# Fitting a minibinder to a thioredoxin surface

A surface that mixes greasy side chains with acids and exposed backbone poses a chemical problem. Covering the nonpolar groups is favorable, but polar groups that lose their water need new partners. The site considered here, on a thioredoxin family protein from Anaerolinea thermolimosa, spreads such a mixture across a helix and its neighboring loops.

Target sequence: MNVKILGSGCASCKSMYNDVTRIVARNGWEVEVEYIQDLEKILAYGVMATPVLVVDEKVAMLGRRGSSKIERVLREAIKMQIS

Starting sequence of the 77-residue minibinder: GPFPYEYFKNLKVRRAYRMRAKKGNEIYVLELEDGRWVVALFSKDGKLLSSAYFDAEEMRPLLENNKDKLEPIEVEQ

Folding the sequences together gives this model.
Amino acid sequence: MNVKILGSGCASCKSMYNDVTRIVARNGWEVEVEYIQDLEKILAYGVMATPVLVVDEKVAMLGRRGSSKIERVLREAIKMQIS
Amino acid sequence: GPFPYEYFKNLKVRRAYRMRAKKGNEIYVLELEDGRWVVALFSKDGKLLSSAYFDAEEMRPLLENNKDKLEPIEVEQ
Repeated sequence: MNVKILGSGCASCKSMYNDVTRIVARNGWEVEVEYIQDLEKILAYGVMATPVLVVDEKVAMLGRRGSSKIERVLREAIKMQIS
Repeated sequence: GPFPYEYFKNLKVRRAYRMRAKKGNEIYVLELEDGRWVVALFSKDGKLLSSAYFDAEEMRPLLENNKDKLEPIEVEQ
């Protein structure tokens, strides 16, 4: 599973990245996590704003949300990938 | 390429920038008079591929990270 955070580098974007990395580590998931700040790459996802959570090249979350929501999204994506 | 006025004609643009993207594509970065920013990716053929709005706080690090690639351009409205 590949996880990307699309972010400008603002506080909300960094907070999402930190939440994701903490959640992945806490659960022992083998997940590649990448923080994307390249403007062309961000625009290629067709999103209207940042931060954005992208899981296996699909937009999974727009805007910063609580860590429990982030965890649920990541768990569901891992479950779907295994199946 | 020339500034794509038809796509942004209803925006009050304070300053504008352009940067080169892959495959001859271009990115336009527009500061609006209300303090928001618009960033738009165009194909080399002038077609709008993607756009997004950013507030000033979101845009500041993007400007810093791309400062050397941004070319100021003249915009008349």

All structures and binding effects described here are inferred by computation, not measured. Each design applies one or more mutations to the incumbent, the best design so far. Mutated residues always belong to the binder.

## The binder's helix and strands

Design 1 puts phenylalanine in place of Pro61 in the helix. The starting binder has no reliably modelled position on the target, so the proline's contacts are unknown. Is this variant expected to hold onto the target as well as before?

Prediction: Yes, about as well. Phe61 lies against target Ser8, Gly9 and Cys10, but covering this loop brings no clear advantage here, and the mutation is not kept.

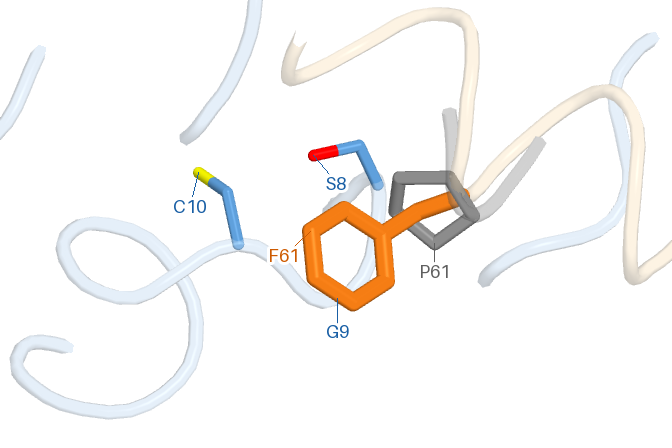
Phenylalanine in place of Pro61 near target Ser8, Gly9 and Cys10, with the old side chain gray, the new one orange and target residues blue. Throughout, dashed lines are the polar contacts of just the one model drawn; only those that persist from model to model count as bonds in the text.

Design 2 has leucine in place of Glu58, another helix residue with unknown contacts. Is it expected to keep, gain or lose binding?

Prediction: It is likely to lose binding, so Glu58 stays. The binder's placement remains uncertain, leaving no contacts to explain the loss.

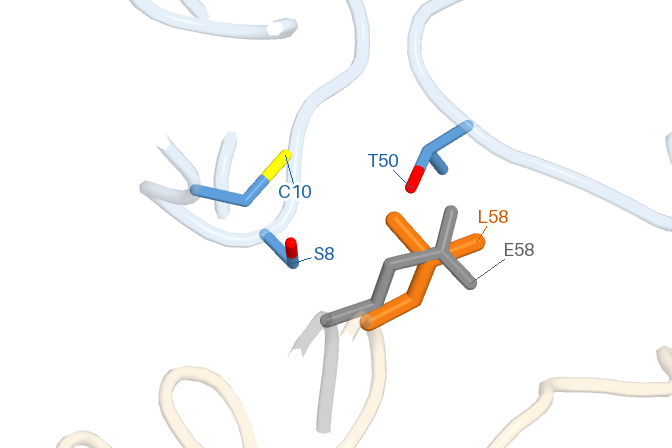
Leucine in place of Glu58, with target Ser8, Cys10 and Thr50.

Design 3 combines histidine in place of Ala21, on the first strand, with methionine in place of Ala52, on the fourth. Neither alanine has known partners. Does predicted affinity rise or fall?

Prediction: Neither, and both alanines remain. His21 touches and hydrogen-bonds to target Glu40, while Met52 meets target Ile42, Leu43, Val47, Met48 and Ala49. Plausible contacts alone evidently do not ensure an improvement.

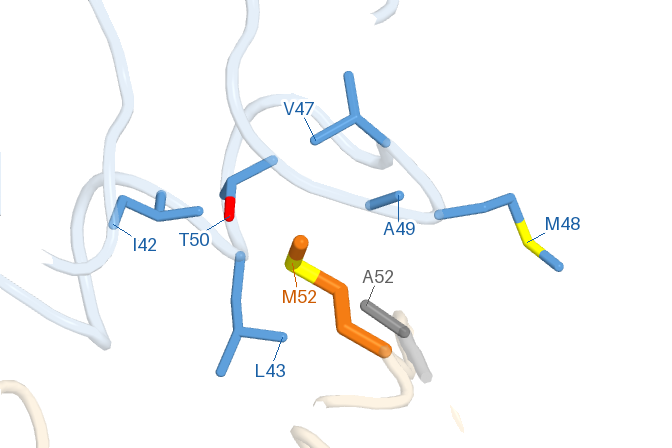
Methionine in place of Ala52, with target Ile42, Leu43, Val47, Met48 and Ala49.

Design 4 puts serine in place of Asn65, a helix residue whose contacts are also unresolved. Would it be expected to bind less well than the incumbent?

Prediction: No, about as well. Exchanging one small polar side chain for another leaves the binder without a settled position, and the incumbent stands.

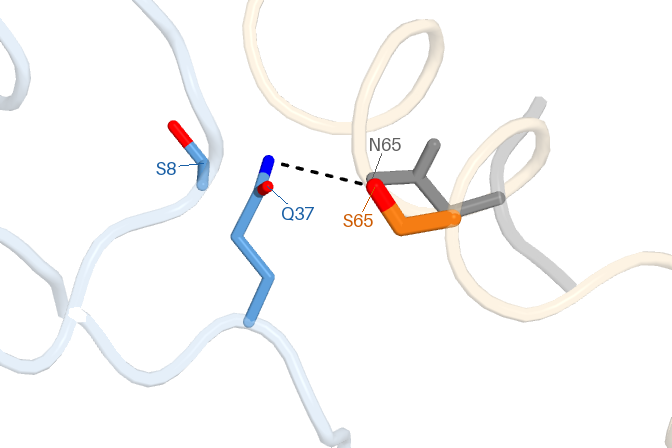
Serine in place of Asn65, with target Ser8 and Gln37.

Design 5 puts tyrosine in place of Asn65, the same helix residue with no assigned partners. Is this expected to increase affinity?

Prediction: Yes, a large increase is expected, and this design becomes the incumbent. The binder now has a defined position, with Tyr65 resting on target Gln37 and Asp38. The broad ring probably offers this loop a packing surface that asparagine and serine are too small to supply.

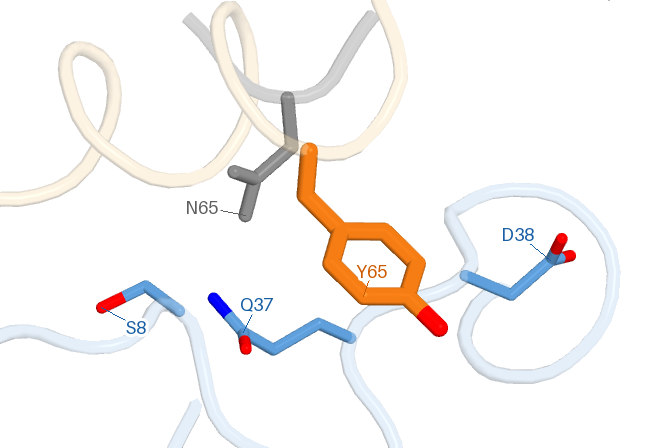
Tyrosine in place of Asn65, with target Ser8, Gln37 and Asp38.

## Around target Leu39 and Leu43

Design 6 has tyrosine in place of Leu62, a helix residue touching target Ser8, Gln37 and Leu39. Does the modelled binder still hold on as well?

Prediction: No, it holds on far less well, and Leu62 stays. Tyr62 contacts target Gly7, Ser8, Leu39 and Ile42, and hydrogen-bonds to Thr50 and the Ser8 backbone. However, binder Met19, Pro61 and Tyr65 lose contact with target Leu39, Gly9 and Asp38, respectively. The larger ring seems to make room at its neighbors' expense.

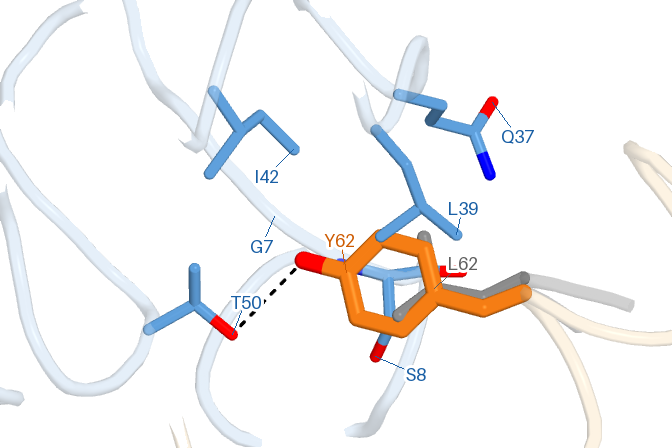
Tyrosine in place of Leu62, with target Gly7, Ser8, Leu39, Ile42 and Thr50.

Design 7 pairs glycine in place of Ile27 with methionine in place of Leu62. Ile27, on the second strand, touches target Glu40 and Leu43, while Leu62 touches target Ser8, Gln37 and Leu39. Should we expect binding to be kept, gained or lost?

Prediction: A loss is likely, and neither mutation is kept. Gly27 makes no lasting contact, and Met62 retains only target Ser8 and Leu39. Despite new contacts elsewhere, binder Leu41 leaves target Leu43 and binder Phe54 leaves target Thr50. Uncovering Leu43 may be costly, though the two mutations' effects cannot be separated.

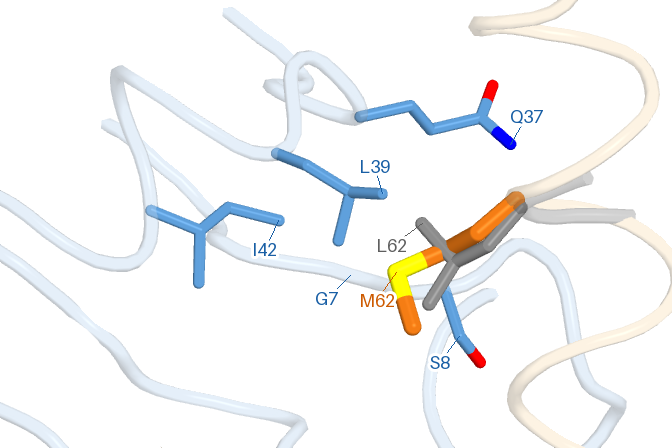
Methionine in place of Leu62, with target Ser8, Gln37 and Leu39.

Design 8 puts isoleucine in place of Ala52, which reaches only target Met48 from the fourth strand. Does the variant gain or lose predicted affinity?

Prediction: It gains affinity and becomes the incumbent. Ile52 spans target Leu43, Val47, Met48 and Ala49, although binder Lys22 and Ser50 give up some packing. Isoleucine's branched shape suits a strand, and it probably buries more of this greasy patch than alanine can.

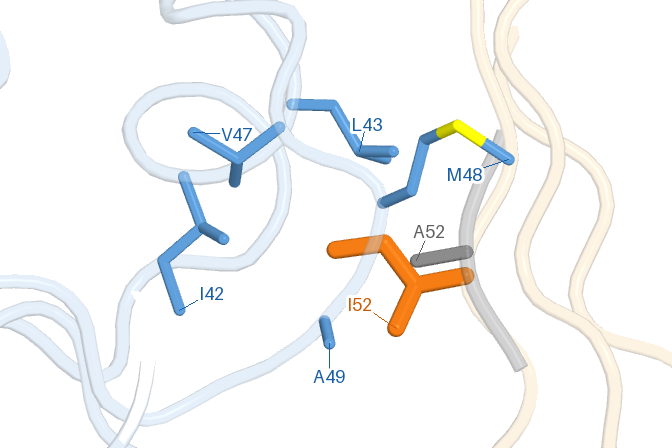
Isoleucine in place of Ala52, with target Leu43, Val47, Met48 and Ala49.

Design 9 has valine in place of Ile27, the strand residue against target Glu40 and Leu43. Would its computed binding be weaker than the incumbent's?

Prediction: No, about the same, and Ile27 stays. Val27 reaches both target residues, although binder Ile52 slips off target Ala49. A slightly shorter branched side chain appears sufficient here.

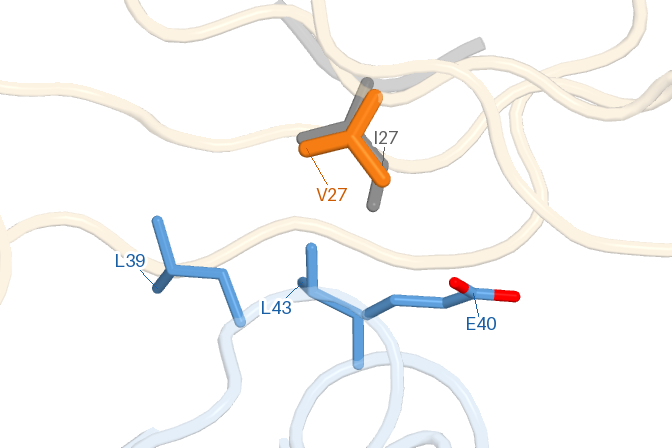
Valine in place of Ile27, with target Leu39, Glu40 and Leu43.

Design 10 puts valine in place of Ile52, which covers target Leu43, Val47, Met48 and Ala49. Is an increase in affinity expected?

Prediction: No, a decrease is expected, so Ile52 remains. Val52 keeps target Met48 and Ala49 but falls short of Leu43 and Val47. Both side chains suit a strand, which suggests that reach makes the difference.

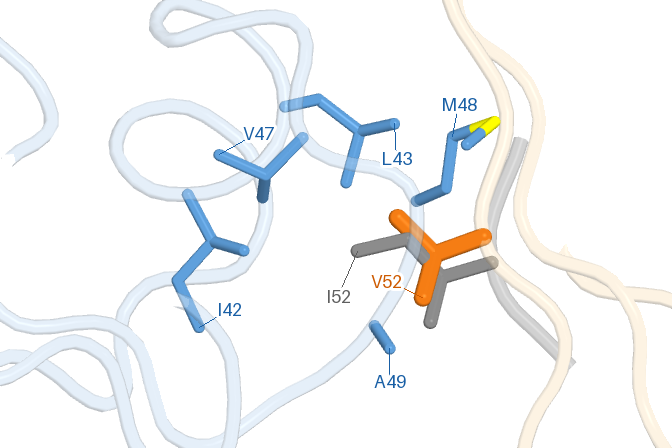
Valine in place of Ile52, with target Leu43, Val47, Met48 and Ala49.

## A binder loop and the target's acidic stretch

Design 11 has arginine in place of Lys23, a loop residue with no persistent target contact. Is the variant predicted to hold on as well as before?

Prediction: Yes, just as well, and the incumbent is unchanged. Arg23 also finds no stable partner, so the swap probably just exchanges one positive charge in water for another.

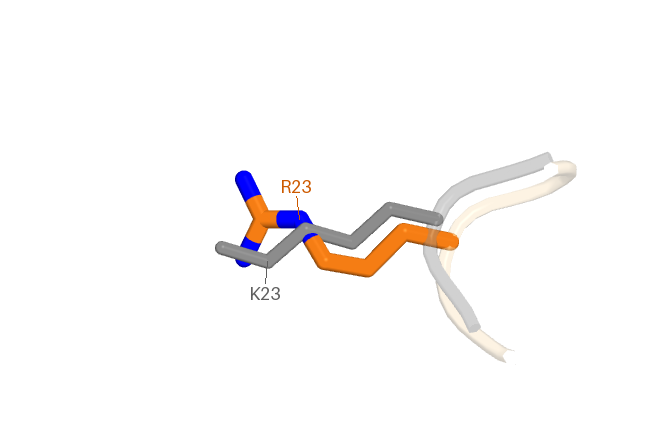
Arginine in place of Lys23, with no target residue near enough to be drawn.

Design 12 puts asparagine in place of Tyr65, whose ring lies on target Gln37 and Asp38. Is it expected to keep, gain or lose binding?

Prediction: It is likely to lose a great deal, and Tyr65 stays. Asn65 only grazes target Gln37. Binder Leu62 and Asn66 also lose their hold on that residue, and new contacts elsewhere do not compensate. The ring may therefore help seat this whole stretch of helix.

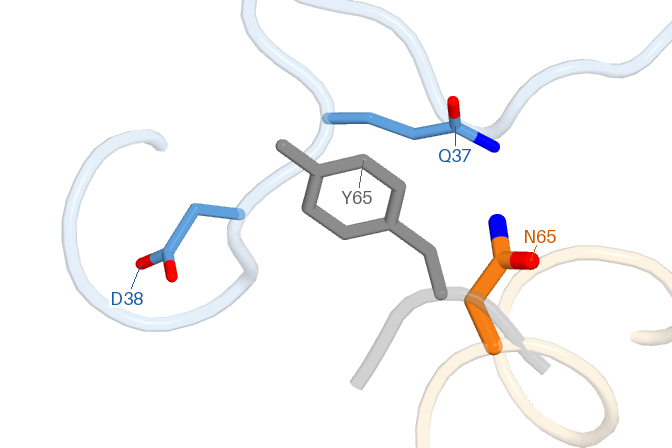
Asparagine in place of Tyr65, with target Gln37 and Asp38.

Design 13 has tyrosine in place of Ile27, which meets target Glu40 and Leu43. Does modelled affinity rise or fall relative to the incumbent?

Prediction: It falls, so Ile27 is retained. Tyr27 keeps both partners and adds a hydrogen bond to the target's Glu40 backbone, but binder Ser50 loses its bond to the target's Leu43 backbone. The ring may shift the sheet enough to outweigh packing gained elsewhere.

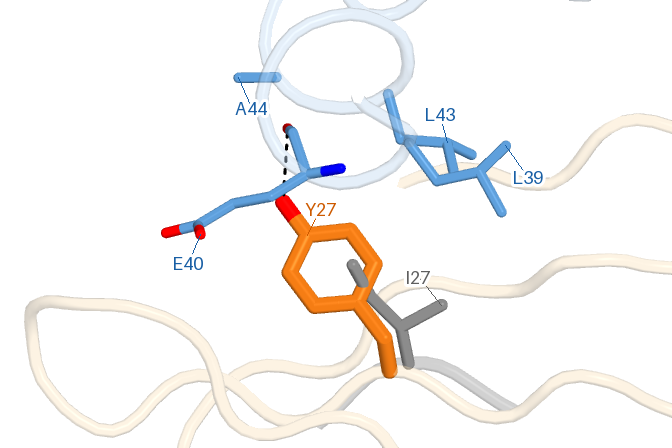
Tyrosine in place of Ile27, with target Leu39, Glu40, Leu43 and Ala44.

Design 14 combines tyrosine in place of Lys22 with tryptophan in place of Ile52. Lys22, on the first strand, makes a backbone hydrogen bond to target Glu40, and Ile52 covers target Leu43, Val47, Met48 and Ala49. Would weaker binding be expected?

Prediction: Yes, far weaker, and both mutations are dropped. Tyr22 preserves the backbone bond, while Trp52 gains target Ile42 and Thr50 and loses Ala49. Binder Ser50 loses its bond to target Leu43, and binder Glu58 leaves target Cys10. Crowding by tryptophan is plausible, but Tyr22 may contribute.

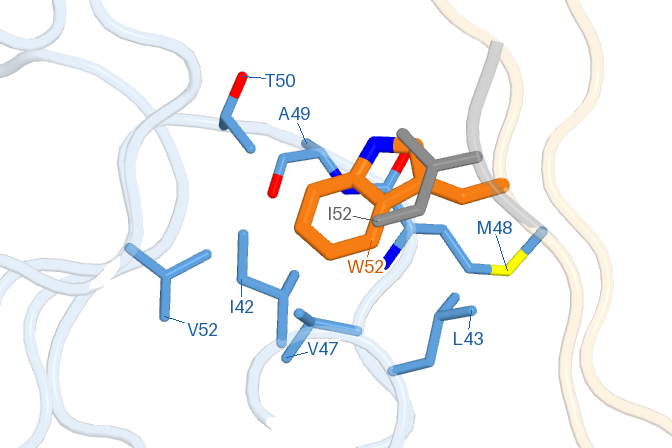
Tryptophan in place of Ile52, with target Ile42, Leu43, Val47, Met48 and Thr50.

## The binder's helix along the target's loops

Design 15 puts glutamine in place of Asn66, which touches target Leu39 and hydrogen-bonds to the target backbone at Gln37 and Leu39. Is this expected to raise affinity?

Prediction: No, little change is expected, and Asn66 stays. Gln66 makes the same contacts while nearby packing rearranges, so the longer amide appears to do the same job.

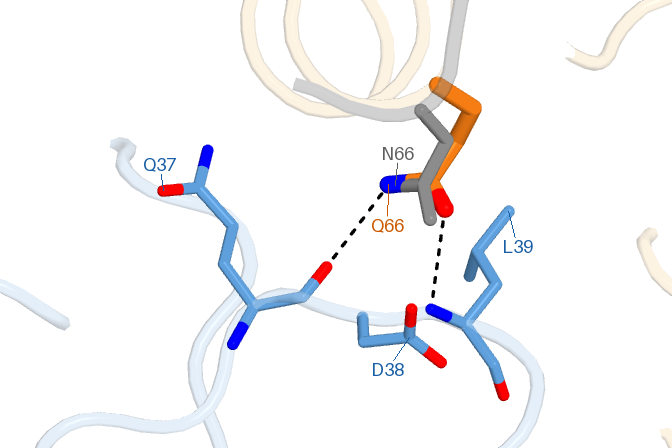
Glutamine in place of Asn66, with target Gln37, Asp38 and Leu39.

Design 16 pairs isoleucine in place of Met19, on the first strand, with phenylalanine in place of Leu62. Both old residues touch target Leu39, and Leu62 also meets target Ser8 and Gln37. Does the modelled binder hold on as well as before?

Prediction: No, far less well, and the incumbent stands. Ile19 scarcely reaches target Leu39, while Phe62 meets target Gly7, Ser8, Leu39 and Ile42. Binder Glu58 loses target Cys10, and binder Asn66 loses its bond to target Gln37. The resemblance to Tyr62 suggests that a ring fits poorly here, although Ile19 may share the blame.

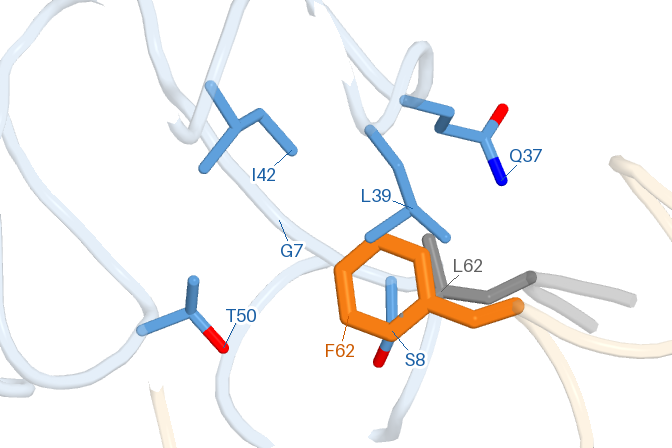
Phenylalanine in place of Leu62, with target Gly7, Ser8, Leu39 and Ile42.

Design 17 puts leucine in place of Glu58, which now rests against target Cys10. Is binding likely to be kept, gained or lost?

Prediction: A loss is likely, so Glu58 remains. Leu58 still touches target Cys10, while binder Ile52 loses target Ala49 and binder Ser50 gains packing against target Leu43. These shifts do not clearly explain the result, though glutamate may better suit the polar surroundings.

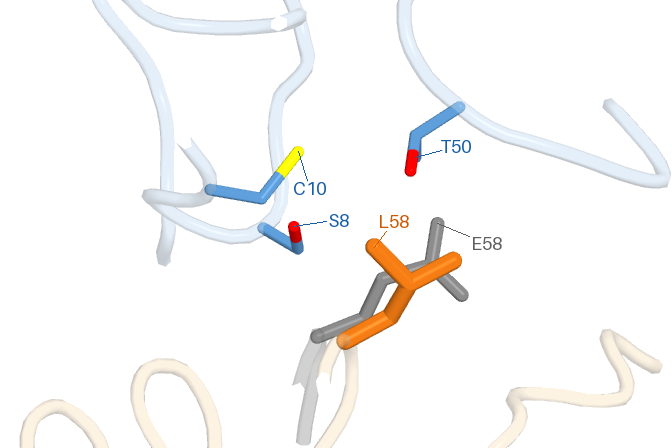
Leucine in place of Glu58, with target Ser8, Cys10 and Thr50.

Design 18 combines phenylalanine in place of Pro61 with histidine in place of Asn66. Pro61 touches target Ser8 and Gly9, while Asn66 touches target Leu39 and bonds to the Gln37 and Leu39 backbone. Does the pair gain or lose predicted affinity?

Prediction: It gains affinity, and both mutations enter the incumbent. Phe61 covers target Gly9 and Cys10. His66 lies against target Asp38 and Leu39, keeping the bond to the Leu39 backbone. Binder Lys22, Ser50 and Phe54 gain packing, while Met19 and Leu62 lose some. The rings may fit these loops more closely, and removing proline may steady the helix, but neither mutation can take sole credit.

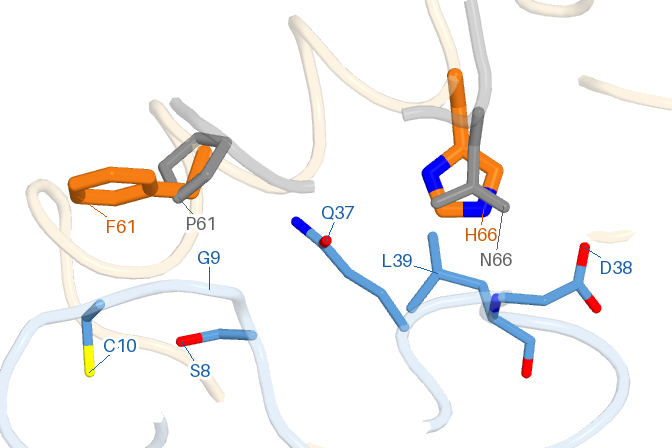
Phenylalanine in place of Pro61 and histidine in place of Asn66, with target Gly9, Cys10, Asp38 and Leu39.

Design 19 has tyrosine in place of Phe61, which covers target Gly9 and Cys10. Would it be expected to bind less well than the incumbent?

Prediction: No, about as well, and Phe61 stays. Tyr61 covers the same residues, so its hydroxyl seems to add little.

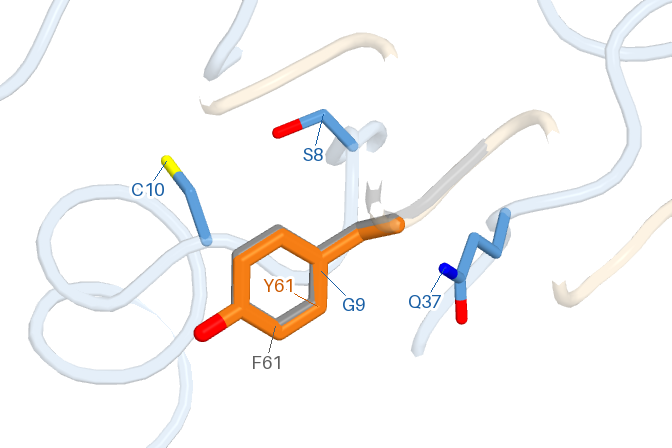
Tyrosine in place of Phe61, with target Ser8, Gly9, Cys10 and Gln37.

## The whole interface

The best design overall is design 18, which carries Ile52, Phe61, Tyr65 and His66. It is predicted to bind far better than the start, with a confidently modelled interface.

Final sequence: GPFPYEYFKNLKVRRAYRMRAKKGNEIYVLELEDGRWVVALFSKDGKLLSSIYFDAEEMRFLLEYHKDKLEPIEVEQ

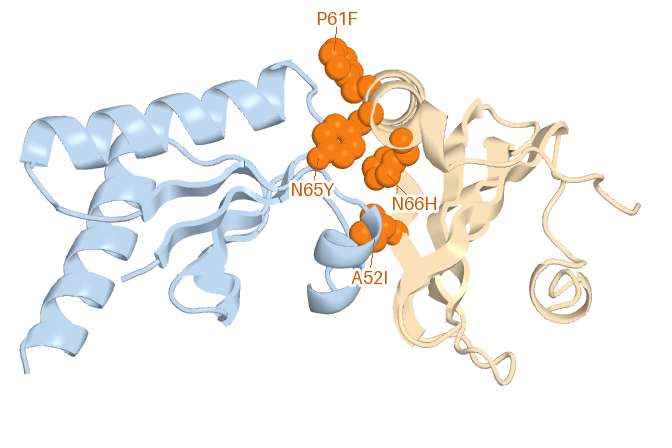
The final complex, with the target pale blue, the binder pale orange and side chains that differ from the start as orange spheres.

On the binder's helix, the predictions most clearly favor tyrosine at position 65, against target Gln37 and Asp38. They also favor leucine at 62, against target Ser8 and Leu39, and glutamate at 58, which hydrogen-bonds to target Thr50 in the final model. Phenylalanine or tyrosine at 61 is favored in combination with histidine at 66. Binder Lys69 adds a salt bridge to target Asp38, though its contribution is untested.

On the binder's sheet, the predictions favor medium-sized, branched nonpolar side chains around target Leu43: isoleucine at 52, and isoleucine or valine at 27. Binder Val39, Leu41 and Phe54 extend this nonpolar face, with hydrogen bonds from Ser50 and the Lys22 backbone alongside.

The predictions argue against small polar residues at 65, leucine at 58, shorter side chains at 52, and tyrosine at 27 or 62. Glycine at 27, tryptophan at 52 and methionine or phenylalanine at 62 are also suspect, although each appears only alongside another mutation. Overall, they favor side chains large enough to reach the target without displacing their neighbors.